The target was an HTH merR-type domain-containing protein: MLSIGTLSRRTGTKVQTIRYYEEIGLMNEARRTAGGQRRYVEKDLHRLAFIRHSRQLGFSLDSIRELLDLSDNPSQSCAEADSIARRQLRQVEQRIKRLQALKKELKRMVADCQGDSVVECKVLEVLRDHSACLTEHNEIGT

The starting minibinder was: GINREYLREIVEEYDDDSEVVRIGKEVVRLYLAFMEDDDGDDDELERLIRRVERNIRRLERMKEEAEFYDDMDDIDMFLYILNKQLEVLRRRR

The predicted pose of the binder on its target:
């Protein structure tokens, strides 16, 4: 039997988060000792590790509930699990696309500002979304 | 609603000083005080409802701004709690 503290340490999941997962039904209710302390078995550890890993991949709690329901009923088709994973993959791909656009813009700004003064800093111009890049006050007087 | 013992555990035992936890605990403390006072007036009820609604909006904004999902569990937990509290308070109107 495992304590909640052991579960927390082995999965990197805060004790309060484990209790929350129990409250919303992602984790089964803990067994209790005669002294009222929560106890868990290895199956609970594996379930919590699955939840934690899925959260780290960005799955919503609703999606994780669906995946756990499928895992609990192994005679069911995997088509729903594929659909859930494909939705998450599309979201990740869109985030990558946005980050790649940002990387491209930052690379341009760095190339333009190499060895130059802050007067023509593309970074400041882009962050203003805007008007021409303005001189930093502490570099050029007017 | 959510078991009050669970709510007290959150307030008393969750030792975290992040903004998310501070926002969530603030409202949980106020909710527990209101519910234990047996007869808060309509003005207190309306002020509490507005505070819960405001902190829900703050947490929703923080959720939209979060860059990584490993911070998301606290936000989701307090959104769950605060929405359940809001349901109870609105029934008392």
């Amino acid at each position: 039997m495992l304590s909640i503290g052991t579960l927390s340490r082995r999965t990197g999941t805060k004790v309060q988060t484990i209790r929350y997962y129990e409250e919303i039904g992602l984790m089964n209710e803990a067994r209790r000792t005669a002294g009222g302390q929560r106890r868990y078995v290895e199956k609970d550890l594996h379930r919590l590790a699955f939840i934690r890993h899925s959260r780290q991949l960005g799955f919503s709690l609703d999606s994780i509930r669906e995946l756990l329901d499928l895992s609990d009923n192994p005679s069911q088709s995997c088509a729903e699990a594929d659909s859930i994973a494909r939705r998450q993959l599309r979201q990740v791909e869109q985030r990558i696309k946005r980050l790649q656009a940002l990387k491209k813009e930052l690379k341009r700004m760095v190339a333009d500002c190499q060895g130059d003064s802050v007067v023509e800093c593309k970074v400041l111009e882009v962050l203003r979304d805007h008007s021409a890049c303005l001189t930093e006050h502490n570099e050029i007087g007017t | 609603g959510i078991n009050r013992e669970y709510l007290r555990e959150i307030v008393e035992e969750y030792d975290d000083d992040s903004e998310v936890v501070r926002i969530g605990k603030e409202v949980v403390r106020l909710y527990l005080a209101f519910m234990e006072d047996d007869d808060g007036d309509d003005d207190e009820l309306e002020r509490l409802i507005r505070r819960v609604e405001r902190n829900i909006r703050r947490l929703e904004r923080m959720k939209e701004e979060a860059e990584f999902y490993d911070d998301m569990d606290d936000i989701d937990m307090f959104l769950y709690i605060l929405n359940k509290q809001l349901e109870v308070l609105r029934r008392r109107r």

All structures and binding outcomes here were computed, and none was measured.

The first step changed the binder at two places, Y14E and D76F. Y14 had hydrogen-bonded to the target's K14 and rested against its K14 and Q16. D76 had a backbone hydrogen bond with target Y20, packing with Y20 and L61, and a salt bridge to R55. Introduced into the starting design, which served as the reference, the pair lowered predicted binding. E14 made no lasting contact, F76 only grazed the old partners, and binder D16 lost its salt bridge to target K14. Removing the charge beside target R55 may have contributed.

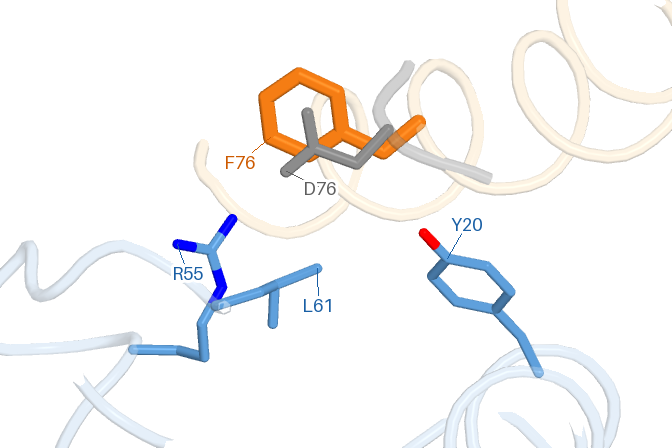
D76F, with the old side chain in gray, the new one in orange, and target Y20, R55 and L61 in blue. The close-ups each come from a single predicted structure, whose polar contacts are dashed; the text follows the consensus of the predictions, so the two can differ.

Next came Y69Q and Y80V. Y69 had touched target G58, while Y80 lay against target Y20, E23 and I24 and hydrogen-bonded to E23. In brief, the prediction was far worse. The binder could no longer be placed reliably, so no new contacts could be read. Valine was perhaps too small to cover the surface under the ring.

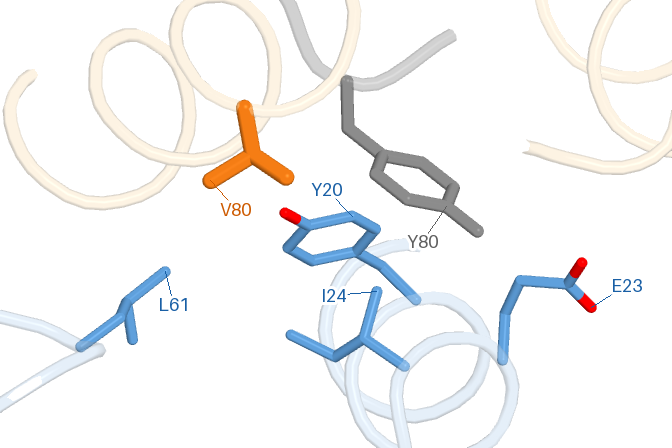
Y80V beside target Y20, E23, I24 and L61.

Step three, Y14H with Y69T, replaced the tyrosine at target K14 and Q16 and the one at target G58. The modelled complex came out about as stable as the reference, which was kept. Neither new residue held a contact. The binder shifted, its D76 stopped packing against target Y20, and its E13 and E67 engaged target Q16 and R95, respectively, possibly offsetting the losses.

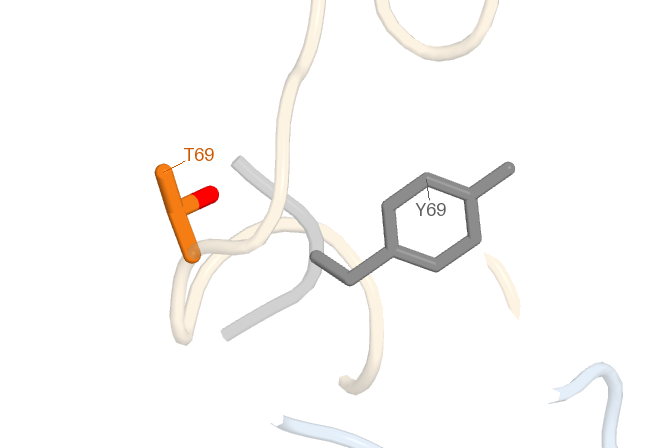
Y69T, with the old binder laid onto the new pose and no target residue near enough to draw.

Y14N and Y80A then removed the ring at target K14 and Q16 and the ring over target Y20, E23 and I24. Made in the reference, they produced a large loss in predicted binding, with no dependable pose. Since Y14's contacts had just proved dispensable, suspicion fell mainly on Y80A.

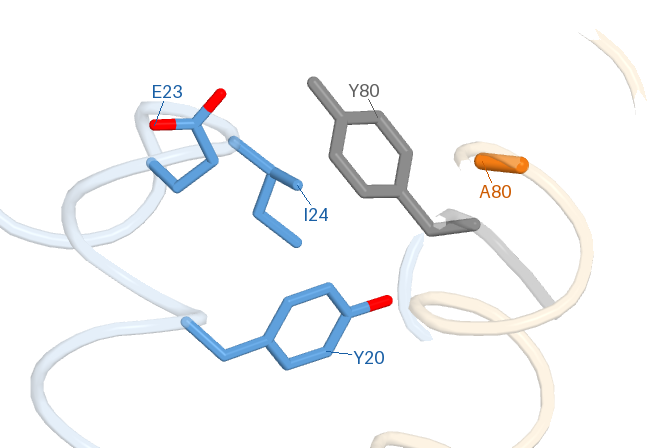
Y80A laid onto the earlier design's pose, with target Y20, E23 and I24.

Step five paired Y14H with D16E, altering a hydrogen bond and a salt bridge to target K14. In a word, the prediction was neutral, and the reference stood. Neither replacement kept a steady contact, and binder E13 lost its salt bridge to target R19. These links apparently added little, as is common for polar contacts that compete with water.

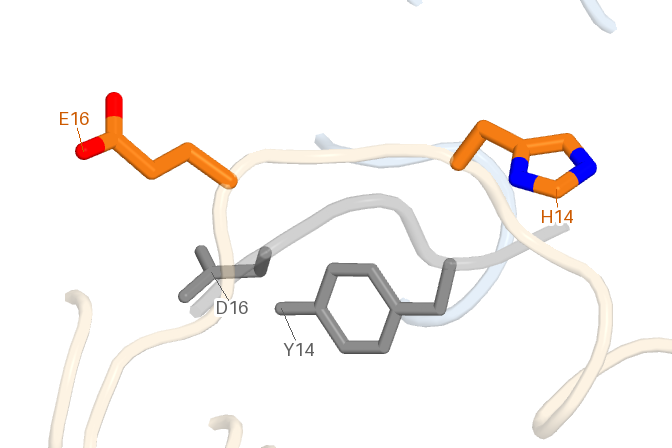
Y14H and D16E, with the old binder laid onto the new pose and no target residue within drawing range.

D70P and Y80L followed. D70 had only brushed target R52, and Y80 had covered target Y20, E23 and I24. The computed outcome was a much less stable complex, without a trustworthy pose. Proline may have disturbed helix 4, or leucine may have been a poor substitute for a flat ring.

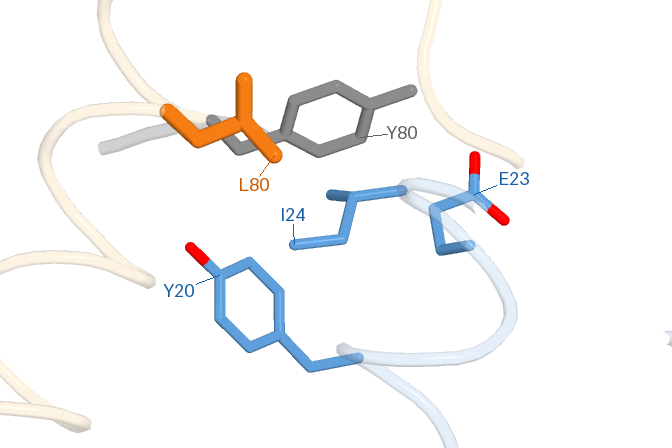
Y80L beside target Y20, E23 and I24.

Step seven combined Y14Q, at target K14 and Q16, with D73P. D73 had nestled against target T17 and Y21, hydrogen-bonded to Y21 and formed a salt bridge with R55. Placed in the reference, the changes sharply reduced predicted binding, and no reliable arrangement emerged. Proline was the likelier cause, since it removes the charge and lacks the backbone NH that helices use for hydrogen bonding.

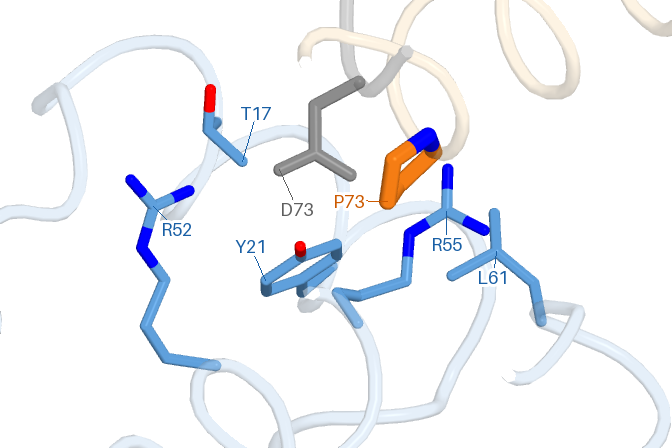
D73P laid onto the earlier design's pose, with target T17, Y21, R52, R55 and L61.

The eighth step made E67Y, at a loop residue that skimmed target R95, and repeated Y80L over target Y20, E23 and I24. Put briefly, the prediction was much worse. Again the pose was unresolved. Leucine had now fared badly with different companions, suggesting that hydrophobicity alone was insufficient at position 80.

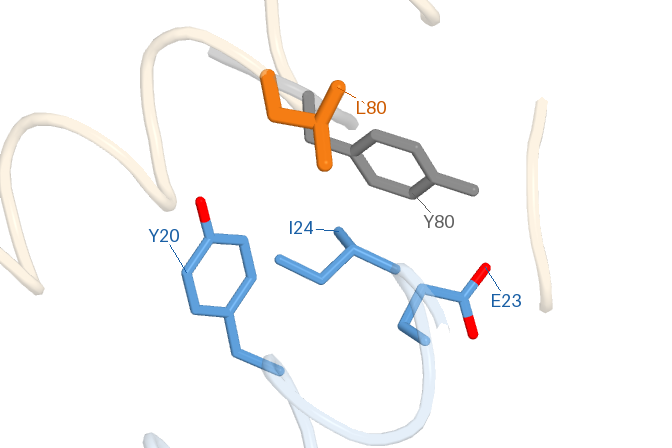
Y80L with target Y20, E23 and I24.

Y14F and E67N removed the hydroxyl from the ring at target K14 and Q16, and the charge near target R95. The predicted stability was essentially unchanged, and neither was kept. F14 preserved the packing without the hydrogen bond, which again looked optional, and N67 still only skimmed target R95. Binder A66 gained a backbone hydrogen bond to that arginine, while binder E13 lost its bridge to target R19.

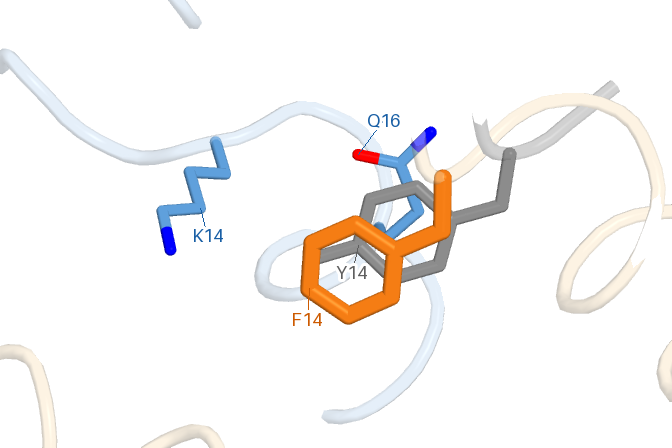
Y14F beside target K14 and Q16.

Step ten tried Y6E and Y80I. Y6, in helix 1, had leaned on target R19 and E23, and Y80 on target Y20, E23 and I24. In the reference, the pair caused a steep fall in expected binding, leaving no credible pose. Isoleucine thus resembled the other aliphatic replacements, although E6 might also have repelled target E23.

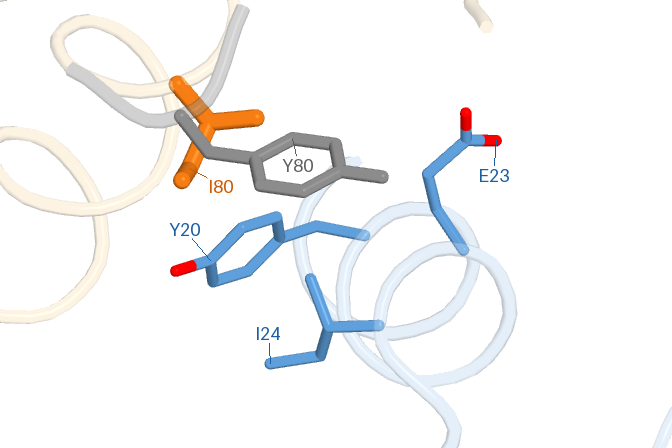
Y80I beside target Y20, E23 and I24.

Then came D43E and Y69A. D43, in helix 3, had no regular target contact, and Y69 had touched target G58. In a word, the prediction was better, and this design became the reference. E43 stayed out of contact, while A69 settled against target R55 and Q56. The small side chain probably let helix 4 sit more snugly, though it was not tested alone.

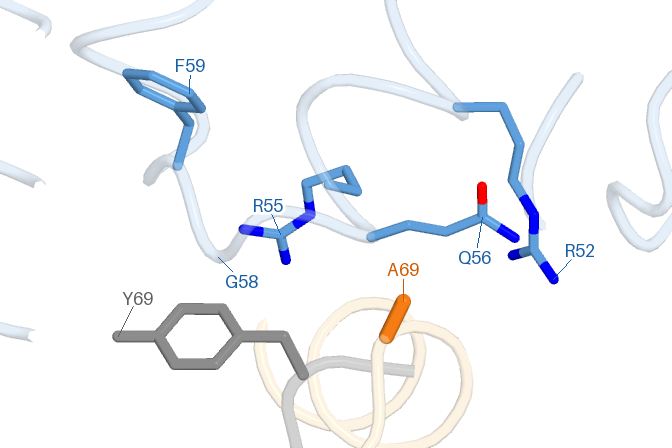
Y69A with target R52, R55, Q56, G58 and F59.

Step twelve made E67V and Y80W. E67 now had no steady partner, while Y80 still covered target Y20, E23 and I24 and hydrogen-bonded to E23. The outcome was a more stable modelled complex, and both changes were carried forward. V67 remained unengaged, and W80 kept the packing without the hydrogen bond. A broad aromatic face therefore seemed to matter more than the hydroxyl, consistent with the results for alanine, valine, leucine and isoleucine.

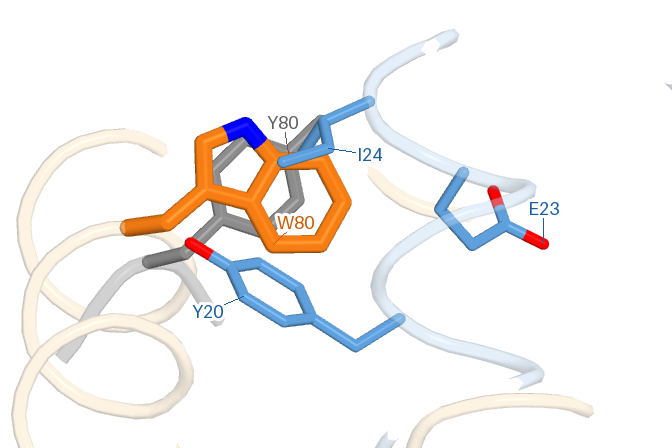
Y80W beside target Y20, E23 and I24.

Y6F and F68E altered the ring against target R19 and E23, and a loop residue with no lasting contact. Added to the reference, they produced a gain in predicted binding and were retained. F6 also reached target Y20, binder E9 gained a salt bridge to target R38, and E68 found no partner. Shedding the hydroxyl may have helped the ring seat, but F68E could have contributed.

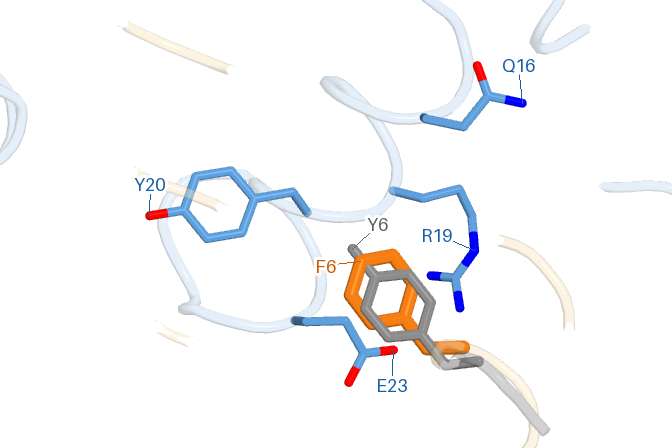
Y6F with target Q16, R19, Y20 and E23.

D37N and D71E changed a loop residue and a helix 4 residue, neither in steady contact with the target. The one-word summary of the prediction was neutral, so the reference remained. The replacements were equally unengaged, which probably explained the result.

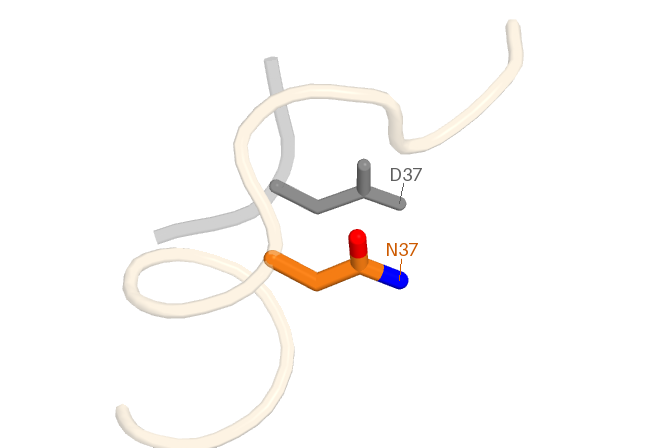
D37N, with no target residue close enough to draw.

Step fifteen made F6V and D16N. F6 had lain against target R19, Y20 and E23, and D16 had paired with target K14. The computed outcome was a destabilized complex. Neither new residue held on, binder E9 lost target R38, and binder Y14 lost target K14. Similar losses at that lysine had been tolerated in step five, so the missing ring was the more plausible cause.

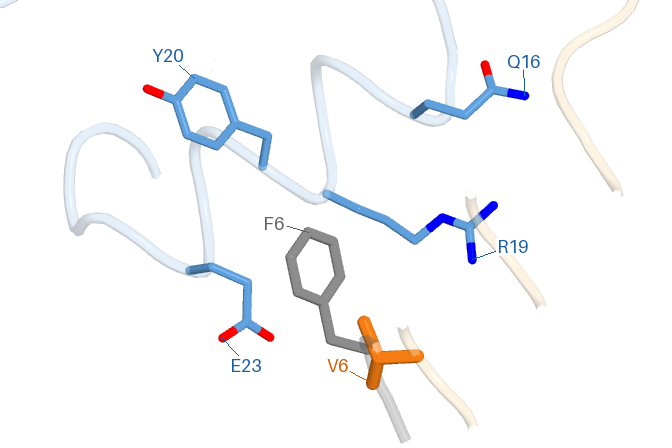
F6V with target Q16, R19, Y20 and E23.

Y14E, at target K14 and Q16, was next paired with M72L. M72 had rested on target R55 and G58, with a backbone hydrogen bond to R55. Introduced into the reference, the pair weakened predicted binding. E14 lost contact, L72 merely brushed target R55, binder I10 left target Q16, and binder D16 and D70 left target K14. Branched leucine may have fitted less well than flexible methionine, but Y14E had now featured in two losses and could have been responsible.

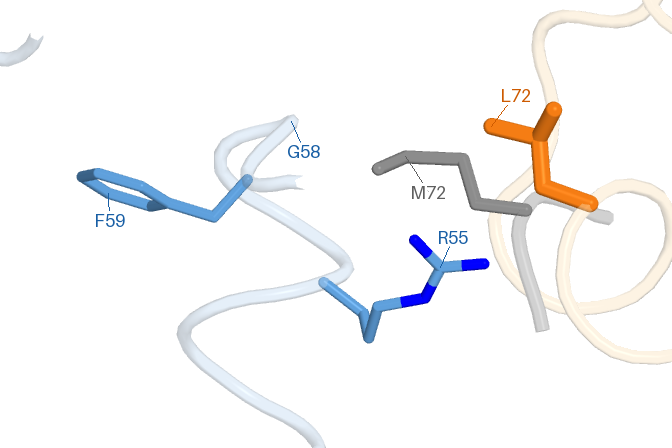
M72L beside target R55, G58 and F59.

I10V and E13A shortened two side chains near target Q16, which I10 had pressed against and E13 had grazed. In a word, the prediction was neutral, and neither was adopted. A13 now packed against that glutamine while V10 hardly reached it, perhaps an even trade. Binder Y14 and D16 lost their polar links to target K14, again without evident cost.

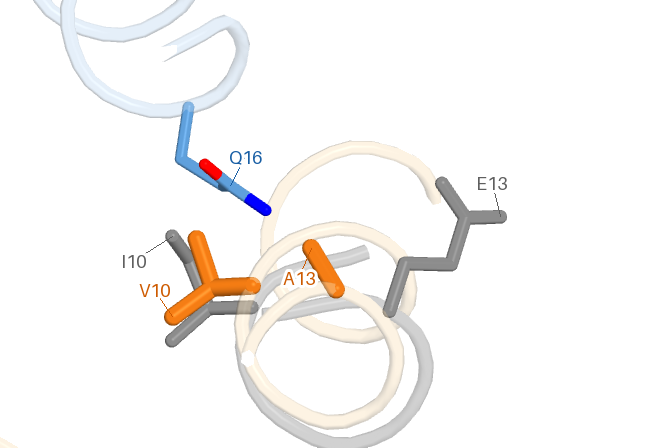
E13A and I10V beside target Q16.

The best design carried Y6F, D43E, E67V, F68E, Y69A and Y80W, had a confidently modelled interface, and was predicted to bind far better than the start: GINREFLREIVEEYDDDSEVVRIGKEVVRLYLAFMEDDDGDDEELERLIRRVERNIRRLERMKEEAVEADDMDDIDMFLWILNKQLEVLRRRR

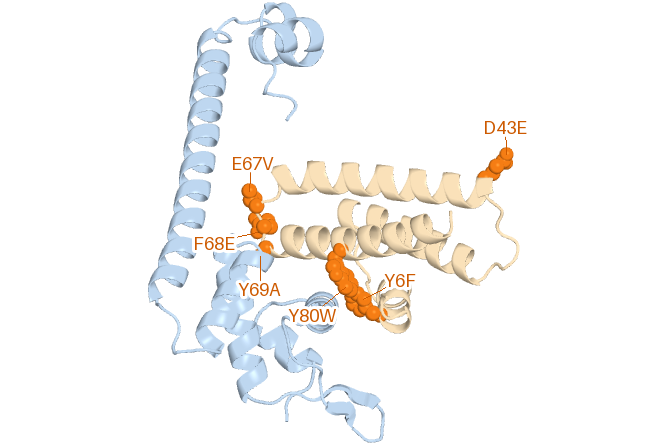
The whole final complex, with the target in pale blue, the binder in pale orange and side chains that differ from the start as orange spheres.

Because changes always came in pairs, the preferences of single positions remained inferences. The predictions favored aromatic rings at binder positions 80 and 6: tryptophan over target Y20, E23 and I24, and phenylalanine against target R19, Y20 and E23. Along helix 4, they favored a small residue at 69 and keeping M72 and the acidic D73 and D76, all gathered around target R55. Binder position 14 accepted tyrosine, phenylalanine or histidine, and the polar links from positions 14 and 16 appeared expendable. The predictions argued against aliphatic residues at 80, valine or glutamate at 6, glutamate at 14, a bulky uncharged residue at 76, and proline in helix 4.